Reading the computed interface between a nanobody and an energy transducer TonB family protein

The target is an energy transducer TonB family protein from Acidithiobacillaceae, possibly one domain of it.

Target sequence: MEEQMDQVARAATASPPLPKFENPKGPVADFYIAGWIQKLERIGDLNYPGEMVGQLKVKVVLNPQGNLQRIIMEQSSGNKALDAAAEQIIRLSFPYMPFSKQLAKQTRKIEIPLNMHFLGVRHVSAWH

Starting nanobody, numbered sequentially along the chain: QVQLQESGGGLVQAGGSLRLSCAASGSISSIYAVGWYRQAPGKEREFVAAINRLGSTNYADSVKGRFTISRDNAKNTVYLQMNSLKPEDTAVYYCAVIRRSFLGDPYWGQGTQVTVSS

A model of the two together, with the target as the first chain:
């Protein structure tokens, strides 16, 4: 009791950094993420951003309902139009499937880092 | 794993030509696209040209009409034919291989020097 109250008082006078989130480890989260990545690839191929060239890094945050919570731009391509096209590809991949019961017991969100690299070489996607 | 070997660089007078090669070896199973980039001293690395599996190409404005990217699927090799070379083309040229659509980091070669004297 006293130790907990003393820790609260010290926290009130100092502002430590917020804890960094990490996805749960293991095959349940891995399979969920891999499935979304496959969907993202199909959507991106259908909505390829023309001849624009660049690289960007983003973090995509999903909630347990399989909805997009936010896109965090970690490294812009330096081209606002390409950044916007890449974000649109991400938004078009939602809604995704909800978390399984097993995954929902492990976490209330999933964060997916993406490195997106566009060379401006269009191709025709085939539906199979 | 993918191993990349660039070749064909060297010293050439302005107006001359060079052909760069990028050969992929090792555990490569498929290639989505191959690109050429270059970096001059004191400058950022910049895009030059790219070709995908289906033969679609893209070029930086600064090289259009002078450079041609092509591929030889039997040799798993991509070429950059550089004509009408200018001193501004002087740089280290890098091959980059992208194995998946637009996701993931490219595999980079070690680079080959191209020097164009006036």
């Amino acid at each position: 009791m006293e130790e907990q109250m003393d820790q609260v008082a010290r926290a009130a006078t100092a502002s430590p950094p917020l804890p960094k989130f990490e996805n749960p480890k293991g095959p349940v989260a891995d399979f969920y993420i891999a499935g979304w990545i496959q969907k993202l690839e199909r959507i991106g191929d259908l909505n390829y951003p023309g001849e624009m060239v660049g690289q960007l890094k983003v973090k995509v945050v999903l909630n347990p309902q399989g909805n997009l919570q936010r896109i965090i731009m970690e490294q812009s391509s330096g081209n606002k139009a390409l950044d916007a096209a890449a974000e649109q590809i991400i938004r078009l991949s939602f809604p995704y499937m909800p978390f399984s019961k097993q995954l929902a017991k492990q976490t209330r969100k999933i964060e997916i880092p993406l490195n997106m690299h566009f060379l401006g070489v269009r191709h025709v996607s085939a539906w199979h | 794993q993918v191993q990349l070997q660039e070749s064909g660089g060297g010293l050439v007078q302005a107006g001359g030509s060079l052909r760069l090669s990028c050969a992929a070896s090792g555990s490569i199973s498929s290639i989505y696209a191959v690109g050429w980039y270059r970096q001059a001293p004191g400058k950022e690395r910049e895009f030059v040209a790219a070709i995908n599996r289906l033969g679609s190409t893209n070029y930086a404005d600064s090289v259009k009409g002078r450079f041609t990217i092509s591929r030889d699927n039997a040799k798993n090799t991509v070429y950059l034919q550089m004509n009408s070379l200018k001193p501004e083309d002087t740089a280290v040229y890098y091959c980059a291989v992208i194995r998946r659509s637009f996701l993931g980091d490219p595999y980079w070669g070690q680079g080959t020097q191209v020097t164009v004297s006036s």

Every structure and every binding effect below was computed, not measured, so each effect should be read as a prediction.

Trial 1 was Asn52Ile in the nanobody's second binding loop, CDR2. Per the modelling, the mutation appeared to compromise binding badly, and the incumbent stayed. Asn52 had packed against the target's Val121 and hydrogen-bonded through its side chain to the backbone of the target's Arg122. With isoleucine, the model reached no dependable placement, so no new contacts can be read. Isoleucine is greasy and cannot make that hydrogen bond, which probably contributed to the loss.

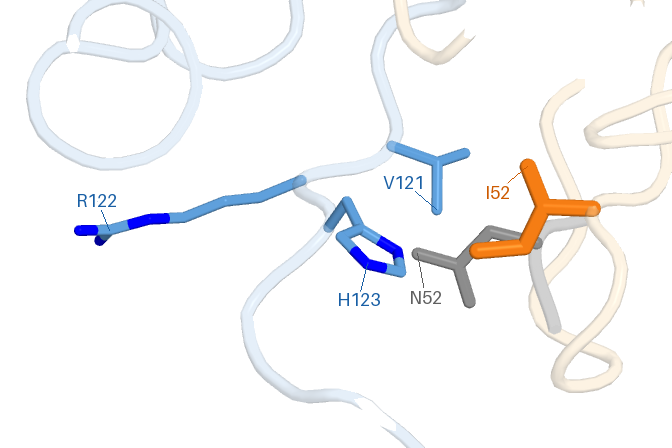
Close-up of Asn52Ile near the target's Val121, Arg122 and His123, with the old side chain gray, the new one orange and the target's residues blue. These views use one predicted model apiece and draw its polar contacts as dashes; only those that persist from model to model count as bonds in the text.

Trial 2 was Gly104Ile in the long third loop, CDR3. For this variant, we'd expect binding to be far weaker than the incumbent's, which was kept. Gly104 has no side chain to offer; its contribution was a mutual backbone hydrogen bond with the target's Asn115. The isoleucine variant had no reliable modelled pose. A likely reason is bulk: a branched side chain was added where the backbone runs close to the target.

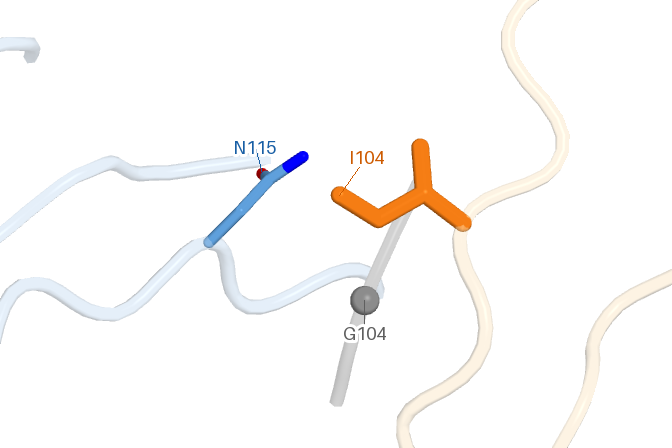
Close-up of Gly104Ile, laid onto the earlier design's pose, beside the target's Asn115.

Trial 3 was Val34Gly at the first binding loop, CDR1. As a variant of the incumbent, it was predicted to be a weaker binder of the target, and it was dropped. Val34 had made only marginal contact with the target's Leu119, and the glycine version gave no trustworthy placement. So slight a contact does not explain the decline. Losing the side chain may have disturbed the nanobody itself, but the contacts cannot show that.

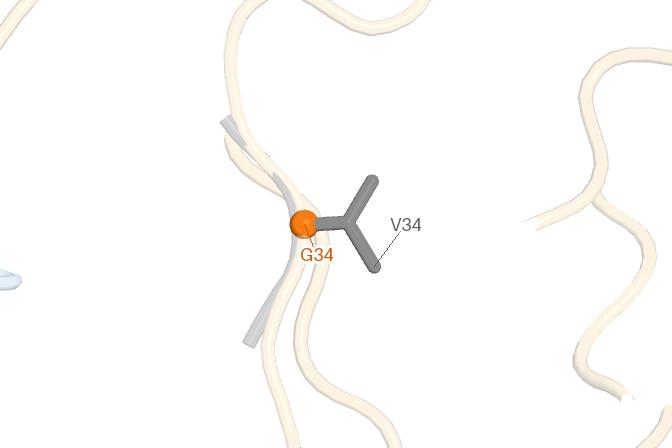
Close-up of Val34Gly, where no target residue is close enough to be drawn.

Trial 4 was Ala50Gly in CDR2. When the mutation was introduced into the incumbent, predicted binding to the target declined, so the alanine stayed. Ala50's small side chain had rested against the target's Leu119 and Val121, both hydrophobic. The glycine variant could not be placed with confidence. Glycine lacks even the methyl group that alanine presents to those two residues, which may account for some of the loss.

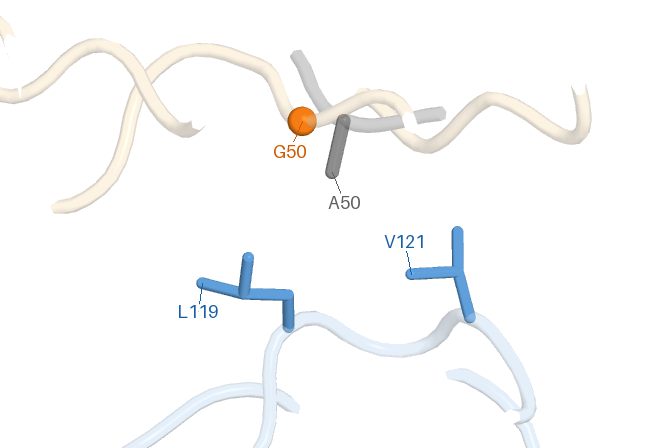
Close-up of Ala50Gly beside the target's Leu119 and Val121.

Trial 5 was Leu103Tyr in CDR3. The predicted grip of this variant on the target neither tightened nor loosened, and the incumbent was retained. Leu103 had packed on the target's Ile37, Leu40, Glu41 and Met116, while the tyrosine kept only Ile37. The shorter contact list would suggest a loss, so the contacts do not explain the tie. One inference is that tyrosine's large aromatic ring made up for some of what was given away.

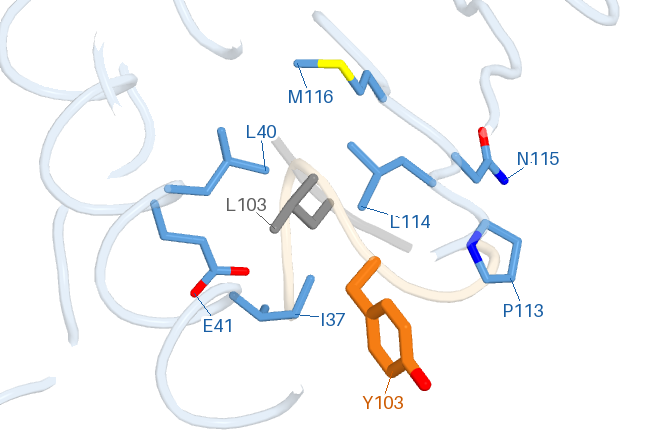
Close-up of Leu103Tyr among target residues including Ile37, Leu40, Glu41 and Met116.

Trial 6 was Ile51Leu in CDR2. Per the predictions, the mutation appeared to compromise binding, and it was not carried forward. Ile51 had only grazed the target's Val121, and the leucine held no lasting contact with the target at all. The two side chains are equally greasy and the same size, differing only in where they branch. The lost contact was too small to explain the result convincingly.

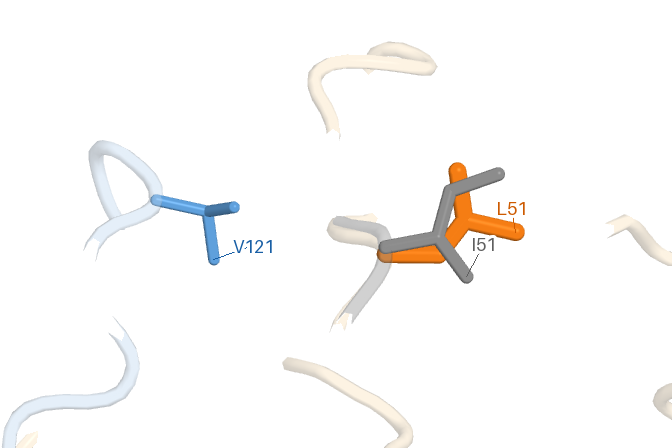
Close-up of Ile51Leu near the target's Val121.

Trial 7 returned to position 52 with Asn52Phe. For this variant, we'd expect binding to be weaker than the incumbent's, which again kept its asparagine. The starting contacts were those of trial 1: packing on the target's Val121 and a side-chain hydrogen bond to the backbone of Arg122. Phenylalanine left the model without a dependable pose. Like isoleucine, it cannot replace that hydrogen bond, and it is also much larger than asparagine.

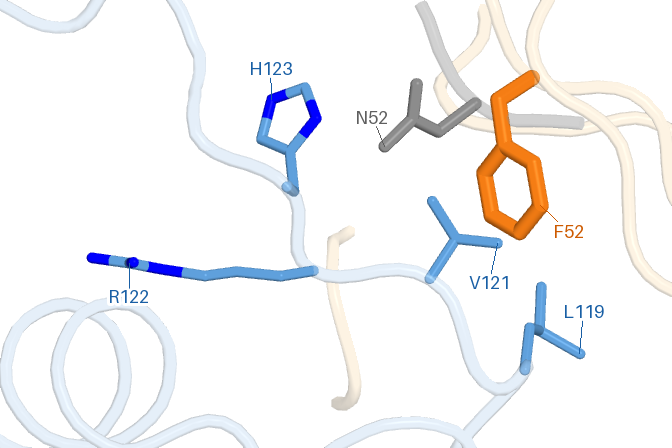
Close-up of Asn52Phe near the target's Leu119, Val121, Arg122 and His123.

Trial 8 was Tyr32Ser in CDR1. As a variant of the incumbent, it was predicted to be a stronger binder of the target, and it became the new incumbent. Tyr32 had packed its ring on the target's His123. The much smaller serine still touched His123 and also reached the neighbouring Val124. The likely inference is that a compact side chain lets the two surfaces sit closer here than a bulky ring does.

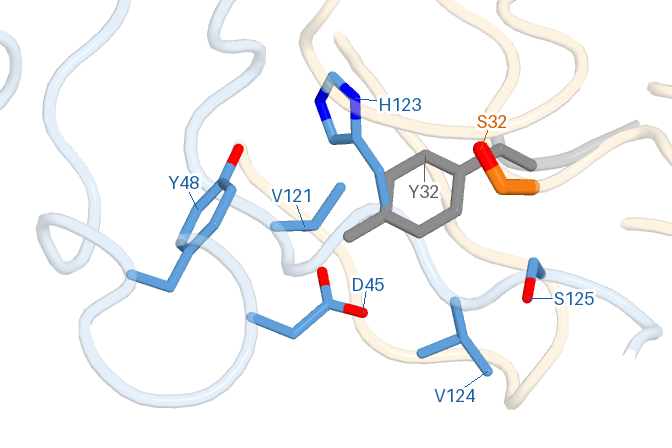
Close-up of Tyr32Ser near target residues including His123 and Val124.

Trial 9 combined two CDR3 mutations, Ser101Arg and Pro106Leu. When the pair was introduced into the incumbent, predicted binding to the target improved, and both were carried forward. Ser101 had hydrogen-bonded to and packed on the target's Glu41, with a backbone hydrogen bond to His123. Arg101 instead formed a salt bridge with the target's Asp45 and packed on Asp45 and His123. Position 106 packed on the target's His117 before and after. Elsewhere, the nanobody's Leu54 gained contact with His123, while Ile98 lost Leu119. The new pairing of opposite charges may have helped, but the two mutations were not tested separately, so neither can be credited.

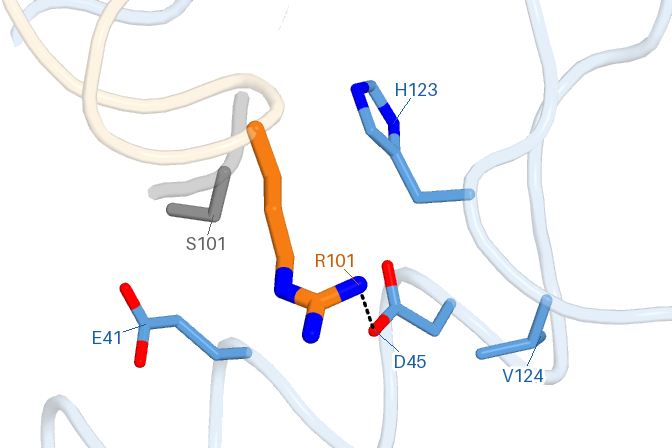
Close-up of Ser101Arg near the target's Glu41, Asp45, His123 and Val124.

Trial 10 was Thr57Ser in CDR2. The predicted grip of this variant on the target neither tightened nor loosened, so the incumbent stood. Both side chains only skimmed the target's Val121, and they differ by a single methyl group. Leu54's contact with His123 disappeared, apparently at no overall cost. Little changed where little had been touching.

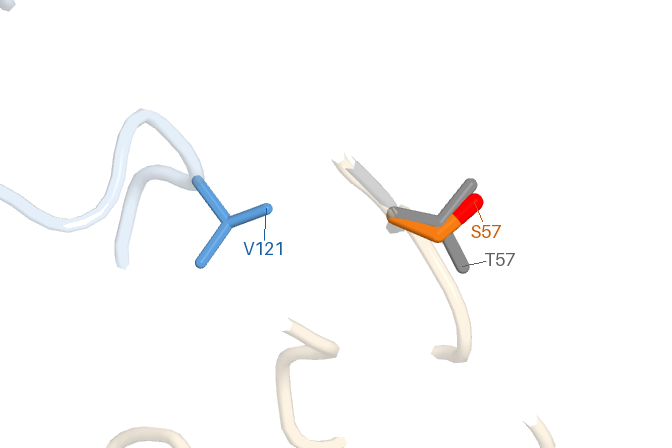
Close-up of Thr57Ser beside the target's Val121.

Trial 11 was Asp105Leu in CDR3. Per the computed result, the mutation appeared to compromise binding severely, and the aspartate was kept. Asp105 had hydrogen-bonded to the target's Asn115. With leucine, no pose could be trusted. Leucine has no polar group with which to keep that bond, a plausible source of at least part of the loss.

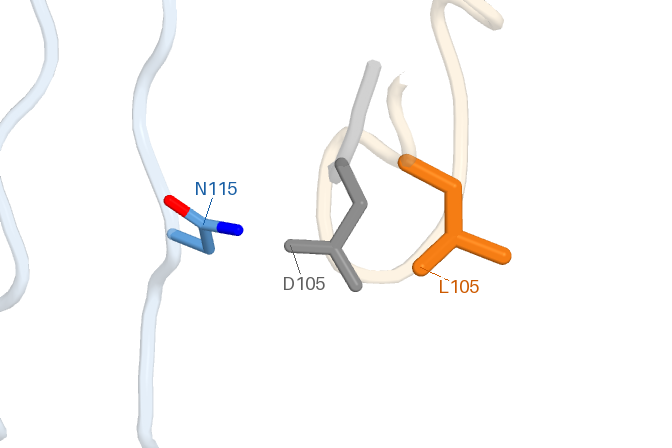
Close-up of Asp105Leu, laid onto the earlier design's pose, beside the target's Asn115.

Trial 12 was Ser56Arg in CDR2. For this variant, we'd expect binding to be stronger than the incumbent's, and it took over that role. Ser56 had scarcely touched the target's Val121 and Arg122. Arg56 packed on Arg122, even though this brought two positive charges near each other. Asn52 also gained a side-chain hydrogen bond to the backbone of Val121. The extra reach of the longer side chain seems to have outweighed the repulsion.

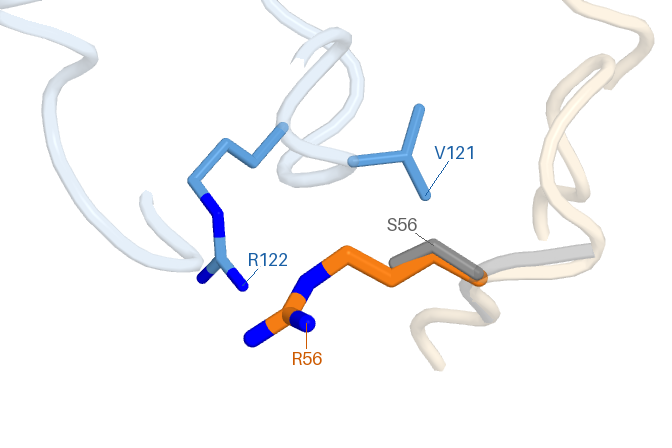
Close-up of Ser56Arg beside the target's Val121 and Arg122.

Trial 13 was Ile98Lys in CDR3. As a variant of the incumbent, it was predicted to be a stronger binder of the target, and it was carried forward. Ile98 had packed on the target's His117; Lys98 packed on both His117 and Leu119. Nearby, Tyr37 gained a hydrogen bond to His117, Phe102 regained Leu40 and Leu103 regained Ile37, while Gly104 lost a backbone hydrogen bond to His117. Lysine's long carbon chain can lie along a greasy neighbour such as Leu119, which may be why a charged residue did well here.

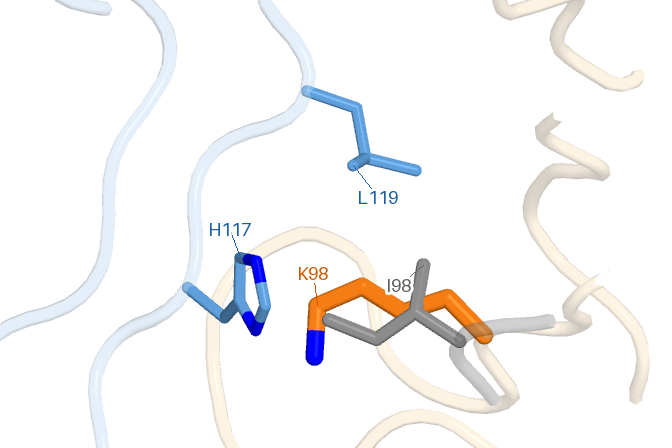
Close-up of Ile98Lys beside the target's His117 and Leu119.

Trial 14 was Asn52Gln, a third test of that CDR2 position. When it was introduced into the incumbent, predicted binding to the target declined sharply, and the asparagine stayed. Asn52 was by then hydrogen-bonding to the backbones of both Val121 and Arg122 while packing on Val121. Glutamine kept the packing and the bond to Arg122 but lost the one to Val121. Leu54 also lost His123, and Arg56 lost its packing on Arg122. Glutamine has the same polar group on a longer stem, so length is the probable problem.

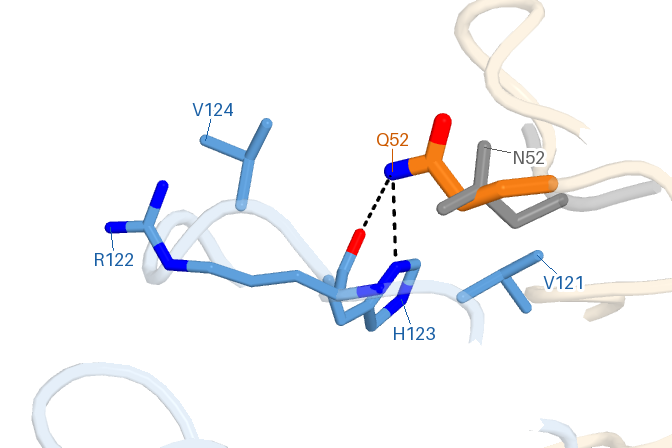
Close-up of Asn52Gln near the target's Val121, Arg122, His123 and Val124.

Trial 15 paired Arg101Ser with Leu106Pro, restoring the starting residues at both CDR3 positions. The predicted grip of this variant on the target tightened, and it became the incumbent. Arg101's salt bridge with Asp45 gave way to a hydrogen bond from Ser101 to the same residue, with packing on His123 retained. Position 106 kept His117 but gave up Leu119, and Asp105 gained a hydrogen bond to the target's Gln55. The opposite exchange had also looked favorable in trial 9, before Arg56 and Lys98 were present. The preference may therefore depend on its surroundings, and the two positions remain unseparated.

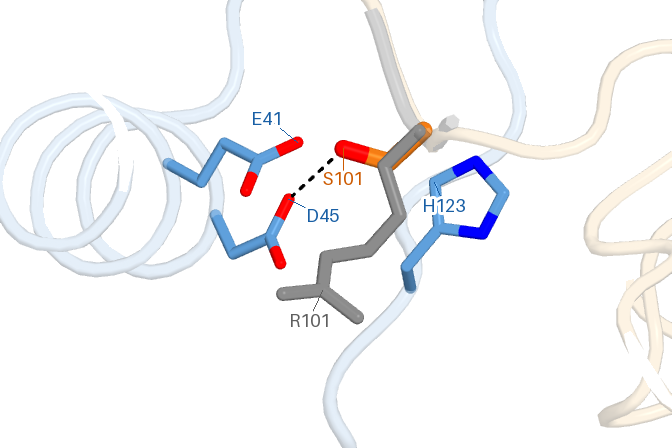
Close-up of Arg101Ser near the target's Glu41, Asp45 and His123.

Trial 16 was Ala50Lys in CDR2. Per the modelling, the mutation appeared to compromise binding badly, leaving the incumbent in place. Ala50 had packed on the target's Leu119, and the lysine variant had no dependable pose. A long, charged side chain is probably too large and too polar for this spot.

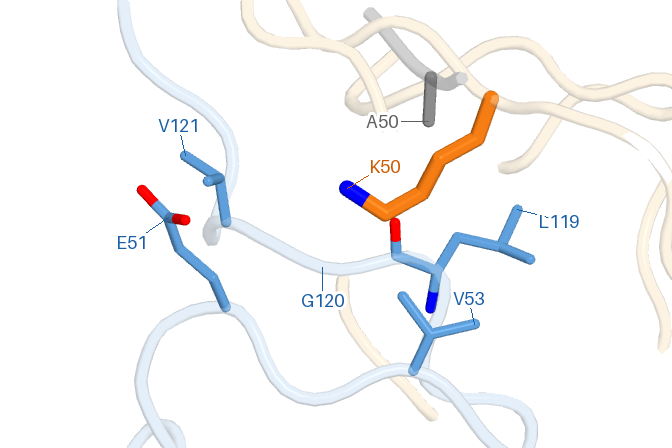
Close-up of Ala50Lys near the target's Glu51, Val53, Leu119, Gly120 and Val121.

The last incumbent, from trial 15, is the overall best. It differs from the start by Tyr32Ser, Ser56Arg and Ile98Lys, and is predicted to bind far better, with a confidently modelled interface.

Final nanobody: QVQLQESGGGLVQAGGSLRLSCAASGSISSISAVGWYRQAPGKEREFVAAINRLGRTNYADSVKGRFTISRDNAKNTVYLQMNSLKPEDTAVYYCAVKRRSFLGDPYWGQGTQVTVSS

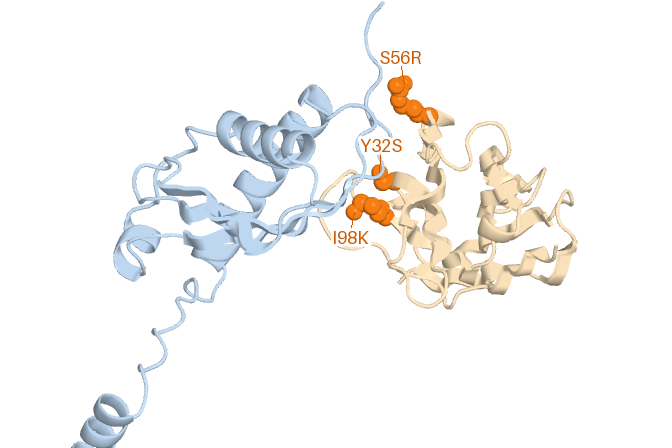
The whole final complex, with the target pale blue, the nanobody pale orange and the side chains that differ from the start shown as orange spheres.

For this target, the predictions favor a nanobody that meets the stretch from His117 to Val124 with compact, well-matched side chains. Position 52 wants asparagine: isoleucine, phenylalanine and glutamine all fell short, so both polarity and length appear to matter. Position 50 wants alanine, since glycine and lysine both lost ground. Serine is favored over tyrosine at 32. Long side chains look useful at 56 and 98, where arginine and lysine gained packing on Arg122 and Leu119 respectively.

In CDR3, keep Gly104 small and Asp105 polar, as both face Asn115. Phe102, never varied, fills a largely greasy patch around Leu40, Met116 and Phe118, while Arg100, also untested, pairs with Glu41's opposite charge. Position 103 tolerated tyrosine in place of leucine. Positions 101 and 106 should be judged together and in context, because exchanges in both directions looked favorable. What to avoid is bulk at 104, greasy replacements at 52 and 105, and any change at 34 or 51 made on the assumption that a residue with little target contact is free to vary.